Client: What is the target, and where does the antibody sit?

Consultant: It is a core-binding (CB) domain-containing protein from Hyphomicrobiaceae, possibly just one domain of it. The site is a mostly helical surface near its N-terminus, rich in charged residues.

Client: Here is the target sequence: MRKFNAENERVKRGYIDFLRHADGKSEATIDKCAAALNRFEESTGFKPFKNFYIEQAKRFKLKLERSRNPNSGEPLSVATRGATRRLVKVFFKWLAFRPGCRSKIHPADAEYFNLTAKDKAVAHAL

And the starting antibody Fv, numbered sequentially along each chain: VH: EVKLEESGGGLVQPGGSMKLSCAASGFTFSNYPMDWVRQSPEKGLEWVAEIFNKVSNYAIHYAESVKGRFTVSRDDSKSSVYLQMNSLRAEDTGIYYCSGSAGSYWGQGTLVTVSA VL: QVVLTQSPGIMSASPGEKVTITCSASSSVDDMYWFQQKPGTSPKLWIYSYSNLASGVPARFRGSGSGTSYSLTISRMEAEDAATYYCQQNYHEPITFGGGTKLEIK

A model of the two together, with the target as the first chain:
Amino acid sequence: MRKFNAENERVKRGYIDFLRHADGKSEATIDKCAAALNRFEESTGFKPFKNFYIEQAKRFKLKLERSRNPNSGEPLSVATRGATRRLVKVFFKWLAFRPGCRSKIHPADAEYFNLTAKDKAVAHAL
Amino acid sequence: EVKLEESGGGLVQPGGSMKLSCAASGFTFSNYPMDWVRQSPEKGLEWVAEIFNKVSNYAIHYAESVKGRFTVSRDDSKSSVYLQMNSLRAEDTGIYYCSGSAGSYWGQGTLVTVSA
Amino acid sequence: QVVLTQSPGIMSASPGEKVTITCSASSSVDDMYWFQQKPGTSPKLWIYSYSNLASGVPARFRGSGSGTSYSLTISRMEAEDAATYYCQQNYHEPITFGGGTKLEIK
């Protein structure tokens, strides 16, 4: 049975509020962000976002390689996997400045989600 | 455009049952928790129930005032959330809203009147 | 559960007056949300993260506070601001709302 994390739900609500009201993102973009965060949270076993560390980003990359589109059942494309990691990276950059997280998350920690040169090369070949 | 539309309200006697529905469109329903919130002149806004998405194993929480009497459920294939209300009491009278996560999405509400 | 007590329950203000509505929590919360509701309509998110205005909210509104004490301020009352305002906390389960403040125009 999967765990639930109430603190993470409050954090996601705050980020969605930011995206919608301060950053002016479209509903389509917000949906992609929400999906990416849901995948990341599942990959950590619902550990608090504020306790993020590099091995979680590594495991997330591996989990995405095995993931499928929930609608089509097809494996996620390299481009989709890269975009998903980028969305989580941007979230962690935002999280680093959230009250209660500043002392636990450094903005540079978000860089653990960066695409590798290999990932970029495959995306361009497509 | 995001839309939430409640239905199923009406007049019911104390002890009766009623099922509310809320149909969602304009966003990816399956990514978000959904809430039921009710409103009455006496109590104002009162949270009733929350059902989380599939990733969170559809976790469910209820207000103490409705626990054991109300059942929340969702059907992601129909982008819908439901509230089955049993053993209704006069104090359950009010306008019932469904609300999307973040509180940015509210339906127009459906009136439930529990009266002898 | 966290009880939110709003004050005042009802108030009137003339156009141009400064309005302050308060929300007191029975235990400390890190955040507060405010909703505006006009008769016959659904609540609208007005202020999120205790101090940030939702999209489309006039700049005359301000949210402030911390811990157990939060407020919504209107620097210069306008007729369209007449509504009921609700605070909400989601820091401690369960989600709770204040009892509302009905703001009327004189």

Consultant: All structures and binding effects here are computed, not measured.

Client: The first trial combines heavy-chain Gly26His and Val55Leu. What happens?

Consultant: Predicted affinity is much lower. In CDR-H2, Val55 nestles against target Asn38, Glu42 and Phe46, whereas leucine keeps only Asn38, suggesting a poorer fit. Position 26 in CDR-H1 only grazes target Glu27 either way. Either change could be responsible.

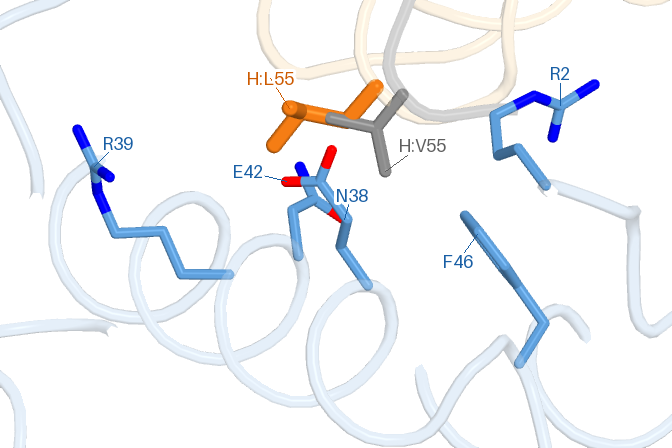
Heavy-chain Val55Leu near target Asn38, Glu42 and Phe46, with the old side chain gray, the new one orange and target residues blue. In every panel, a dashed line is a polar contact in that particular model; the text goes by what most predictions agree on, which may be fewer bonds.

Client: What about heavy-chain Ala102Gly with light-chain Asn90Tyr and Tyr91Asp?

Consultant: This variant is predicted to bind more weakly. In CDR-H3, Gly102 trades alanine's packing against target Arg13 for a backbone hydrogen bond. In CDR-L3, Tyr90 gains packing against target Arg10 and Arg13, while Asp91 keeps the backbone bond to Arg10 but loses the ring's contact.

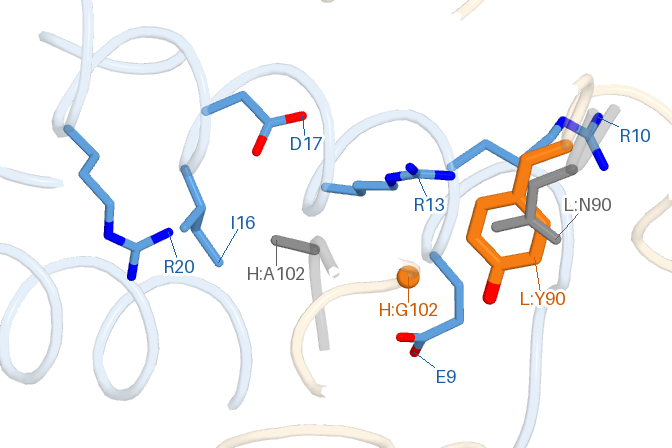
Light-chain Asn90Tyr and heavy-chain Ala102Gly near target Arg10 and Arg13.

Client: And heavy-chain Thr28Ala?

Consultant: It is predicted to improve binding and becomes the running best. This CDR-H1 residue loses its side-chain hydrogen bond to target Asp31 but keeps the backbone bond and packing. The hydroxyl seems dispensable, though the contacts do not explain the gain.

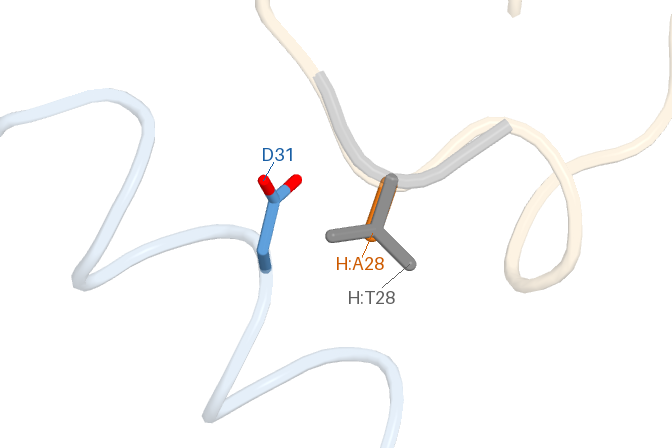
Heavy-chain Thr28Ala beside target Asp31.

Client: On that background, how do heavy-chain Val55Tyr and Ala102Lys fare?

Consultant: They are predicted to be tolerated, with no clear gain, so neither is kept. Tyr55 touches target Asn38 and Glu42 but misses Phe46. Lys102 retains the packing and backbone bond that alanine now makes with target Arg13.

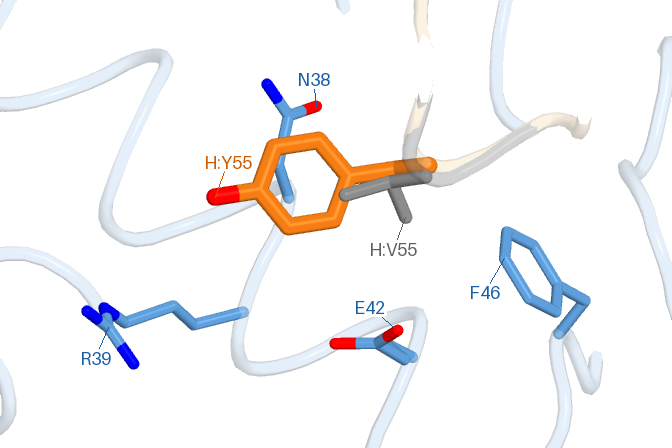
Heavy-chain Val55Tyr near target Asn38, Glu42 and Phe46.

Client: Suppose we pair heavy-chain Ala102Gly with light-chain Tyr91Asp?

Consultant: The pair is predicted to be very damaging. Gly102 loses its hold on target Arg13, and Asp91 again gives up packing against Arg10 without forming a salt bridge. New contacts, from heavy-chain Ser104 to target Asp17 and light-chain Asn90 to Arg10, apparently cannot compensate.

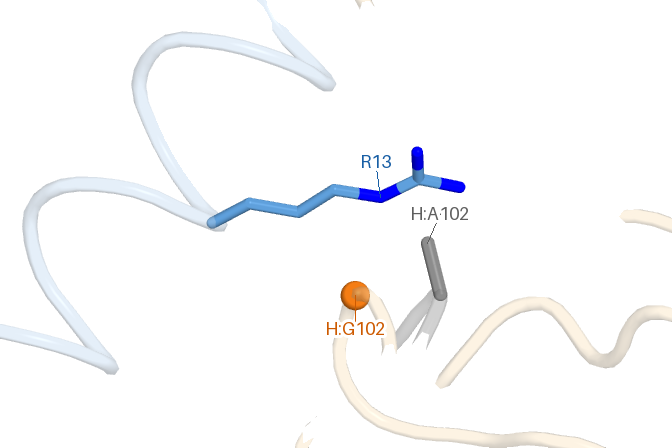
Heavy-chain Ala102Gly beside target Arg13.

Client: What do heavy-chain Asn31Gln, Ser56Gly and Ser104Phe do?

Consultant: Predicted affinity is far lower, and the antibody cannot be placed reliably, so the new contacts are unknown. In the running best, Asn31 in CDR-H1 hydrogen-bonds to target Asp31 and Asn38 and rests against Ala35, while both serines only skim the target. Longer glutamine might upset that fit, but the other changes are suspects too.

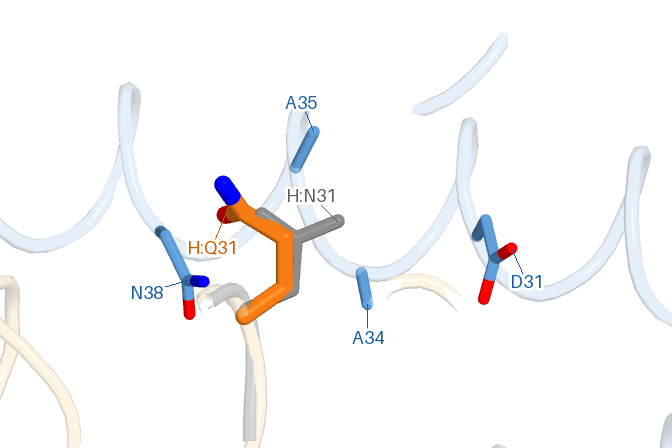
Heavy-chain Asn31Gln laid onto the earlier pose, near target Asp31, Ala35 and Asn38.

Client: How about heavy-chain Tyr105Trp with light-chain Glu93Asp?

Consultant: They are predicted to impair binding. Tyr105 in CDR-H3 both contacts and hydrogen-bonds to target Arg20 and Glu27; tryptophan, lacking the hydroxyl, only leans on Arg20. That loss may outweigh the salt bridge that Asp93 in CDR-L3 gains with target Arg10.

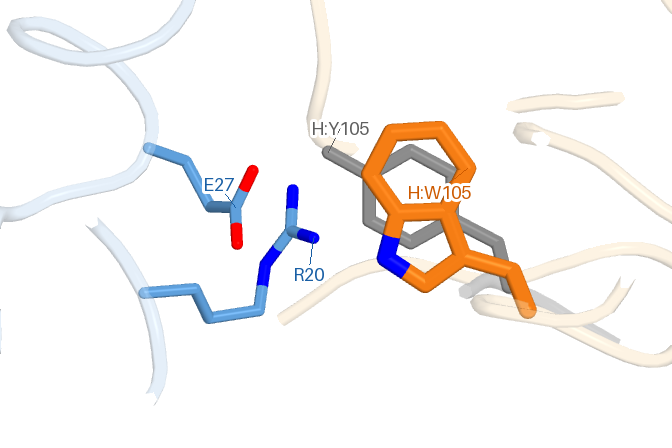
Heavy-chain Tyr105Trp near target Arg20 and Glu27.

Client: And light-chain Tyr33Leu with Tyr48Phe?

Consultant: Predicted affinity is lower. Tyr33 in CDR-L1 lies against target Arg13, which leucine hardly reaches. Framework Phe48 keeps its contacts with target Asp17 and His21 and adds Phe18. Losing the ring at 33 is the likelier cause, though it is not isolated.

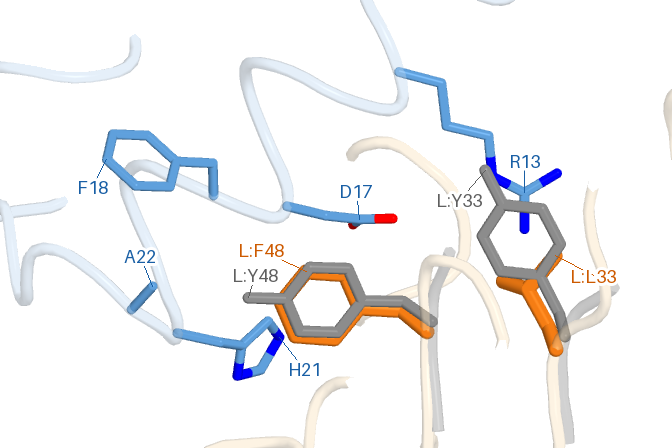
Light-chain Tyr48Phe and Tyr33Leu near target Arg13, Asp17, Phe18 and His21.

Client: What of heavy-chain Val55Asn and Asn57Trp with light-chain Ala54Gln?

Consultant: These are predicted to be severely damaging, with no dependable structure for the complex. Val55 previously touched target Asn38, Glu42 and Phe46, Asn57 touched Lys3, and Ala54 in CDR-L2 touched His21. Added polarity at 55 or bulk at the others could be responsible.

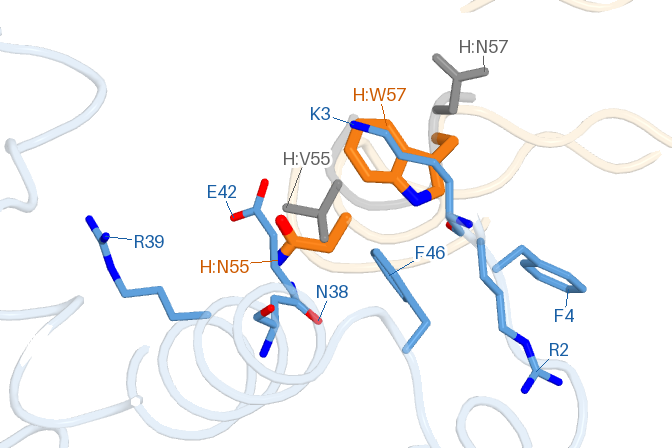
Heavy-chain Val55Asn and Asn57Trp laid onto the earlier pose, near target Lys3, Asn38, Glu42 and Phe46.

Client: How does heavy-chain Asn31Thr with light-chain Tyr33Lys do?

Consultant: It is predicted to bind far more weakly, and its placement is too uncertain to read contacts. Threonine removes the amide that bonded to target Asp31's backbone, and lysine puts a positive charge where a ring met target Arg13. Both are plausible liabilities.

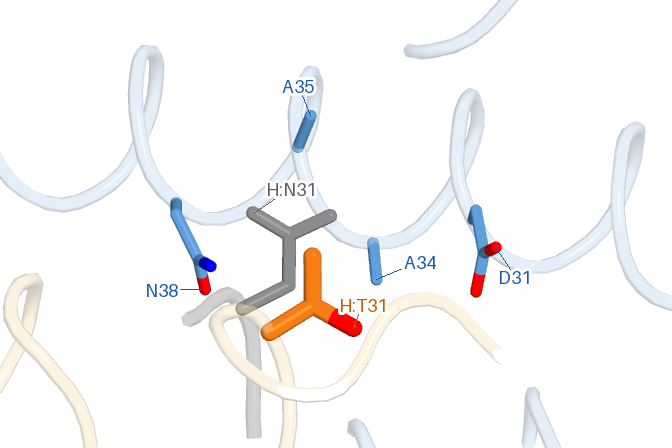
Heavy-chain Asn31Thr laid onto the earlier pose, near target Asp31, Ala35 and Asn38.

Client: And heavy-chain Gly26Asn alone?

Consultant: It is predicted to impair binding. Either residue only brushes target Glu27, so local contacts offer no explanation, although heavy-chain Ala59 loses touch with target Phe4. The loop may need glycine's backbone freedom, which would also fit the earlier histidine result.

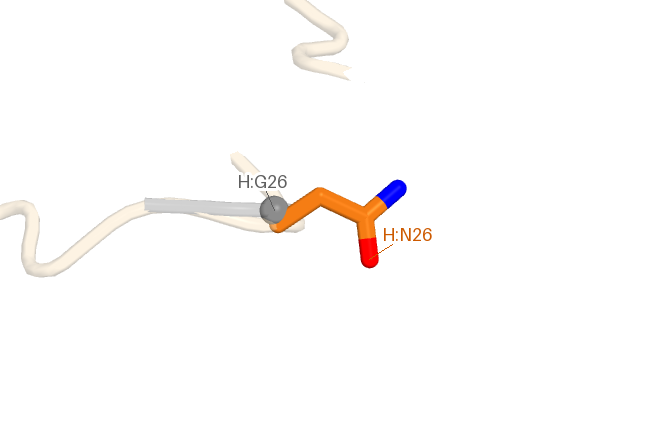
Heavy-chain Gly26Asn, with no target residue close enough to draw.

Client: What about light-chain Asn90Tyr alone?

Consultant: Predicted affinity is essentially unchanged, and the running best stands. The ring settles against target Arg10 and Arg13, which asparagine scarcely met, and light-chain Tyr33 gains a hydrogen bond to target Asp17. Extra contact need not help. This suggests the second trial's loss came from its other changes.

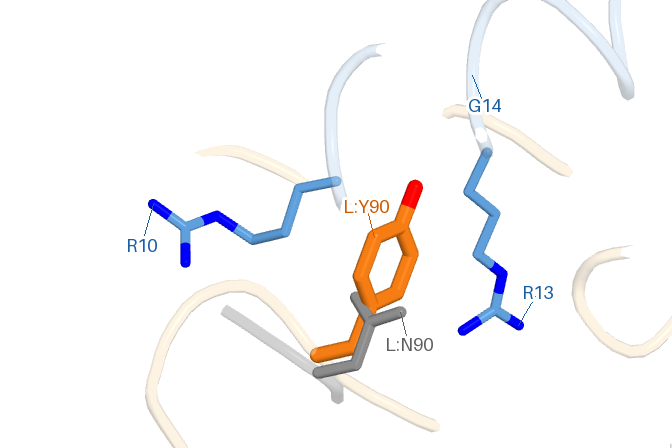
Light-chain Asn90Tyr near target Arg10 and Arg13.

Client: What happens with heavy-chain Asn53Glu, Asn57Asp and Ser101Thr?

Consultant: Together they are predicted to be advantageous and become the running best. In CDR-H2, Glu53 replaces a marginal contact with target Asn38 with a salt bridge to Lys12, despite the like charges of target Glu9 and Glu41 nearby. Asp57 loosens its contact with target Lys3, and Thr101 in CDR-H3 just reaches Arg13. The salt bridge may explain the gain, but no change is isolated.

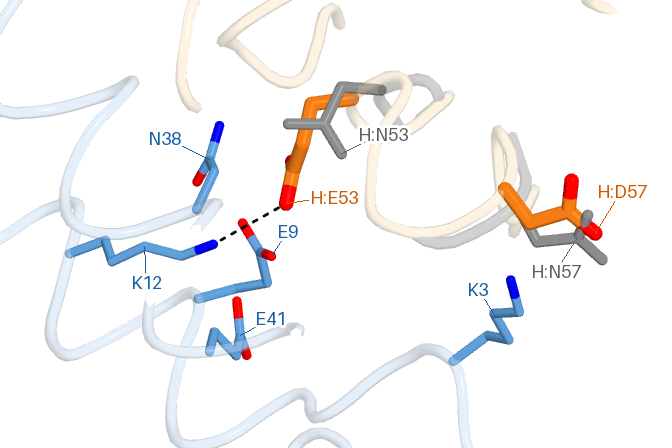
Heavy-chain Asn53Glu and Asn57Asp near target Lys3, Glu9, Lys12 and Glu41.

Client: And adding heavy-chain Ala102Gly and Gly103Ser?

Consultant: This variant is predicted to bind more tightly, and both changes are kept. Gly102 gives up packing against target Arg13, but Ser103 hydrogen-bonds to Arg13 and Asp17, where glycine had no lasting contact. Heavy-chain Glu50 gains a salt bridge to target Arg10, while light-chain Tyr91 loses its backbone bond there. Glycine at 102 may help the serine settle; its earlier setbacks both included light-chain Tyr91Asp.

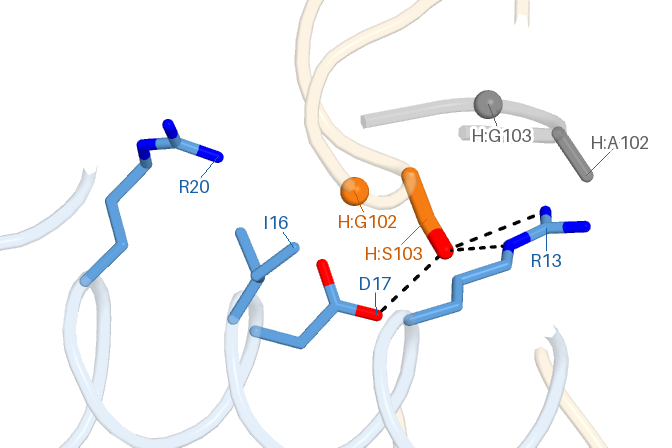
Heavy-chain Ala102Gly and Gly103Ser near target Arg13 and Asp17, with the old binder laid onto the new pose.

Client: Which design is best overall?

Consultant: That one, carrying heavy-chain Thr28Ala, Asn53Glu, Asn57Asp, Ser101Thr, Ala102Gly and Gly103Ser. Its predicted affinity is far higher than the starting antibody's, and its interface is confidently modelled.

Its sequence is: VH: EVKLEESGGGLVQPGGSMKLSCAASGFAFSNYPMDWVRQSPEKGLEWVAEIFEKVSDYAIHYAESVKGRFTVSRDDSKSSVYLQMNSLRAEDTGIYYCSGTGSSYWGQGTLVTVSA VL: QVVLTQSPGIMSASPGEKVTITCSASSSVDDMYWFQQKPGTSPKLWIYSYSNLASGVPARFRGSGSGTSYSLTISRMEAEDAATYYCQQNYHEPITFGGGTKLEIK

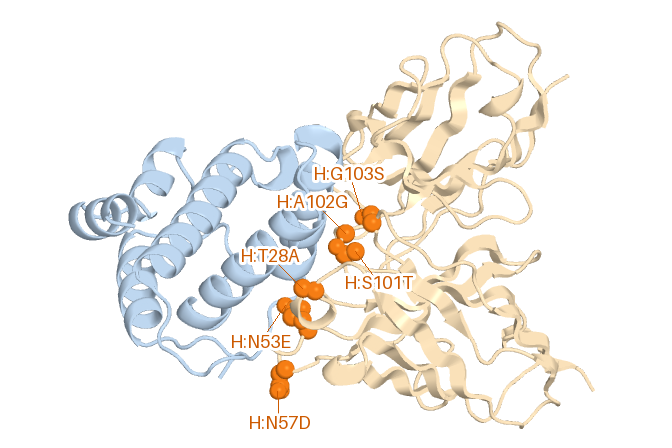
The whole final complex, with the target pale blue, the antibody pale orange and changed side chains as orange spheres.

Client: So what does this target want from a binder?

Consultant: The predictions favor acidic partners for target Lys3, Arg10 and Lys12, supplied in the final design by heavy-chain Asp57, Glu50 and Glu53. They favor a small hydrogen-bonding residue, heavy-chain Ser103, beside target Arg13 and Asp17, and alanine over threonine at heavy-chain 28 against target Asp31.

They also favor keeping heavy-chain Asn31 by target Asp31 and Asn38, Val55 against Phe46, Tyr105 by Arg20 and Glu27, and light-chain Tyr33 by Asp17. They disfavor replacing heavy-chain Gly26 or putting aspartate at light-chain 91, while extra aromatic bulk at light-chain 90 brings no clear gain. Most of these preferences are inferred from combined changes, so they remain tentative.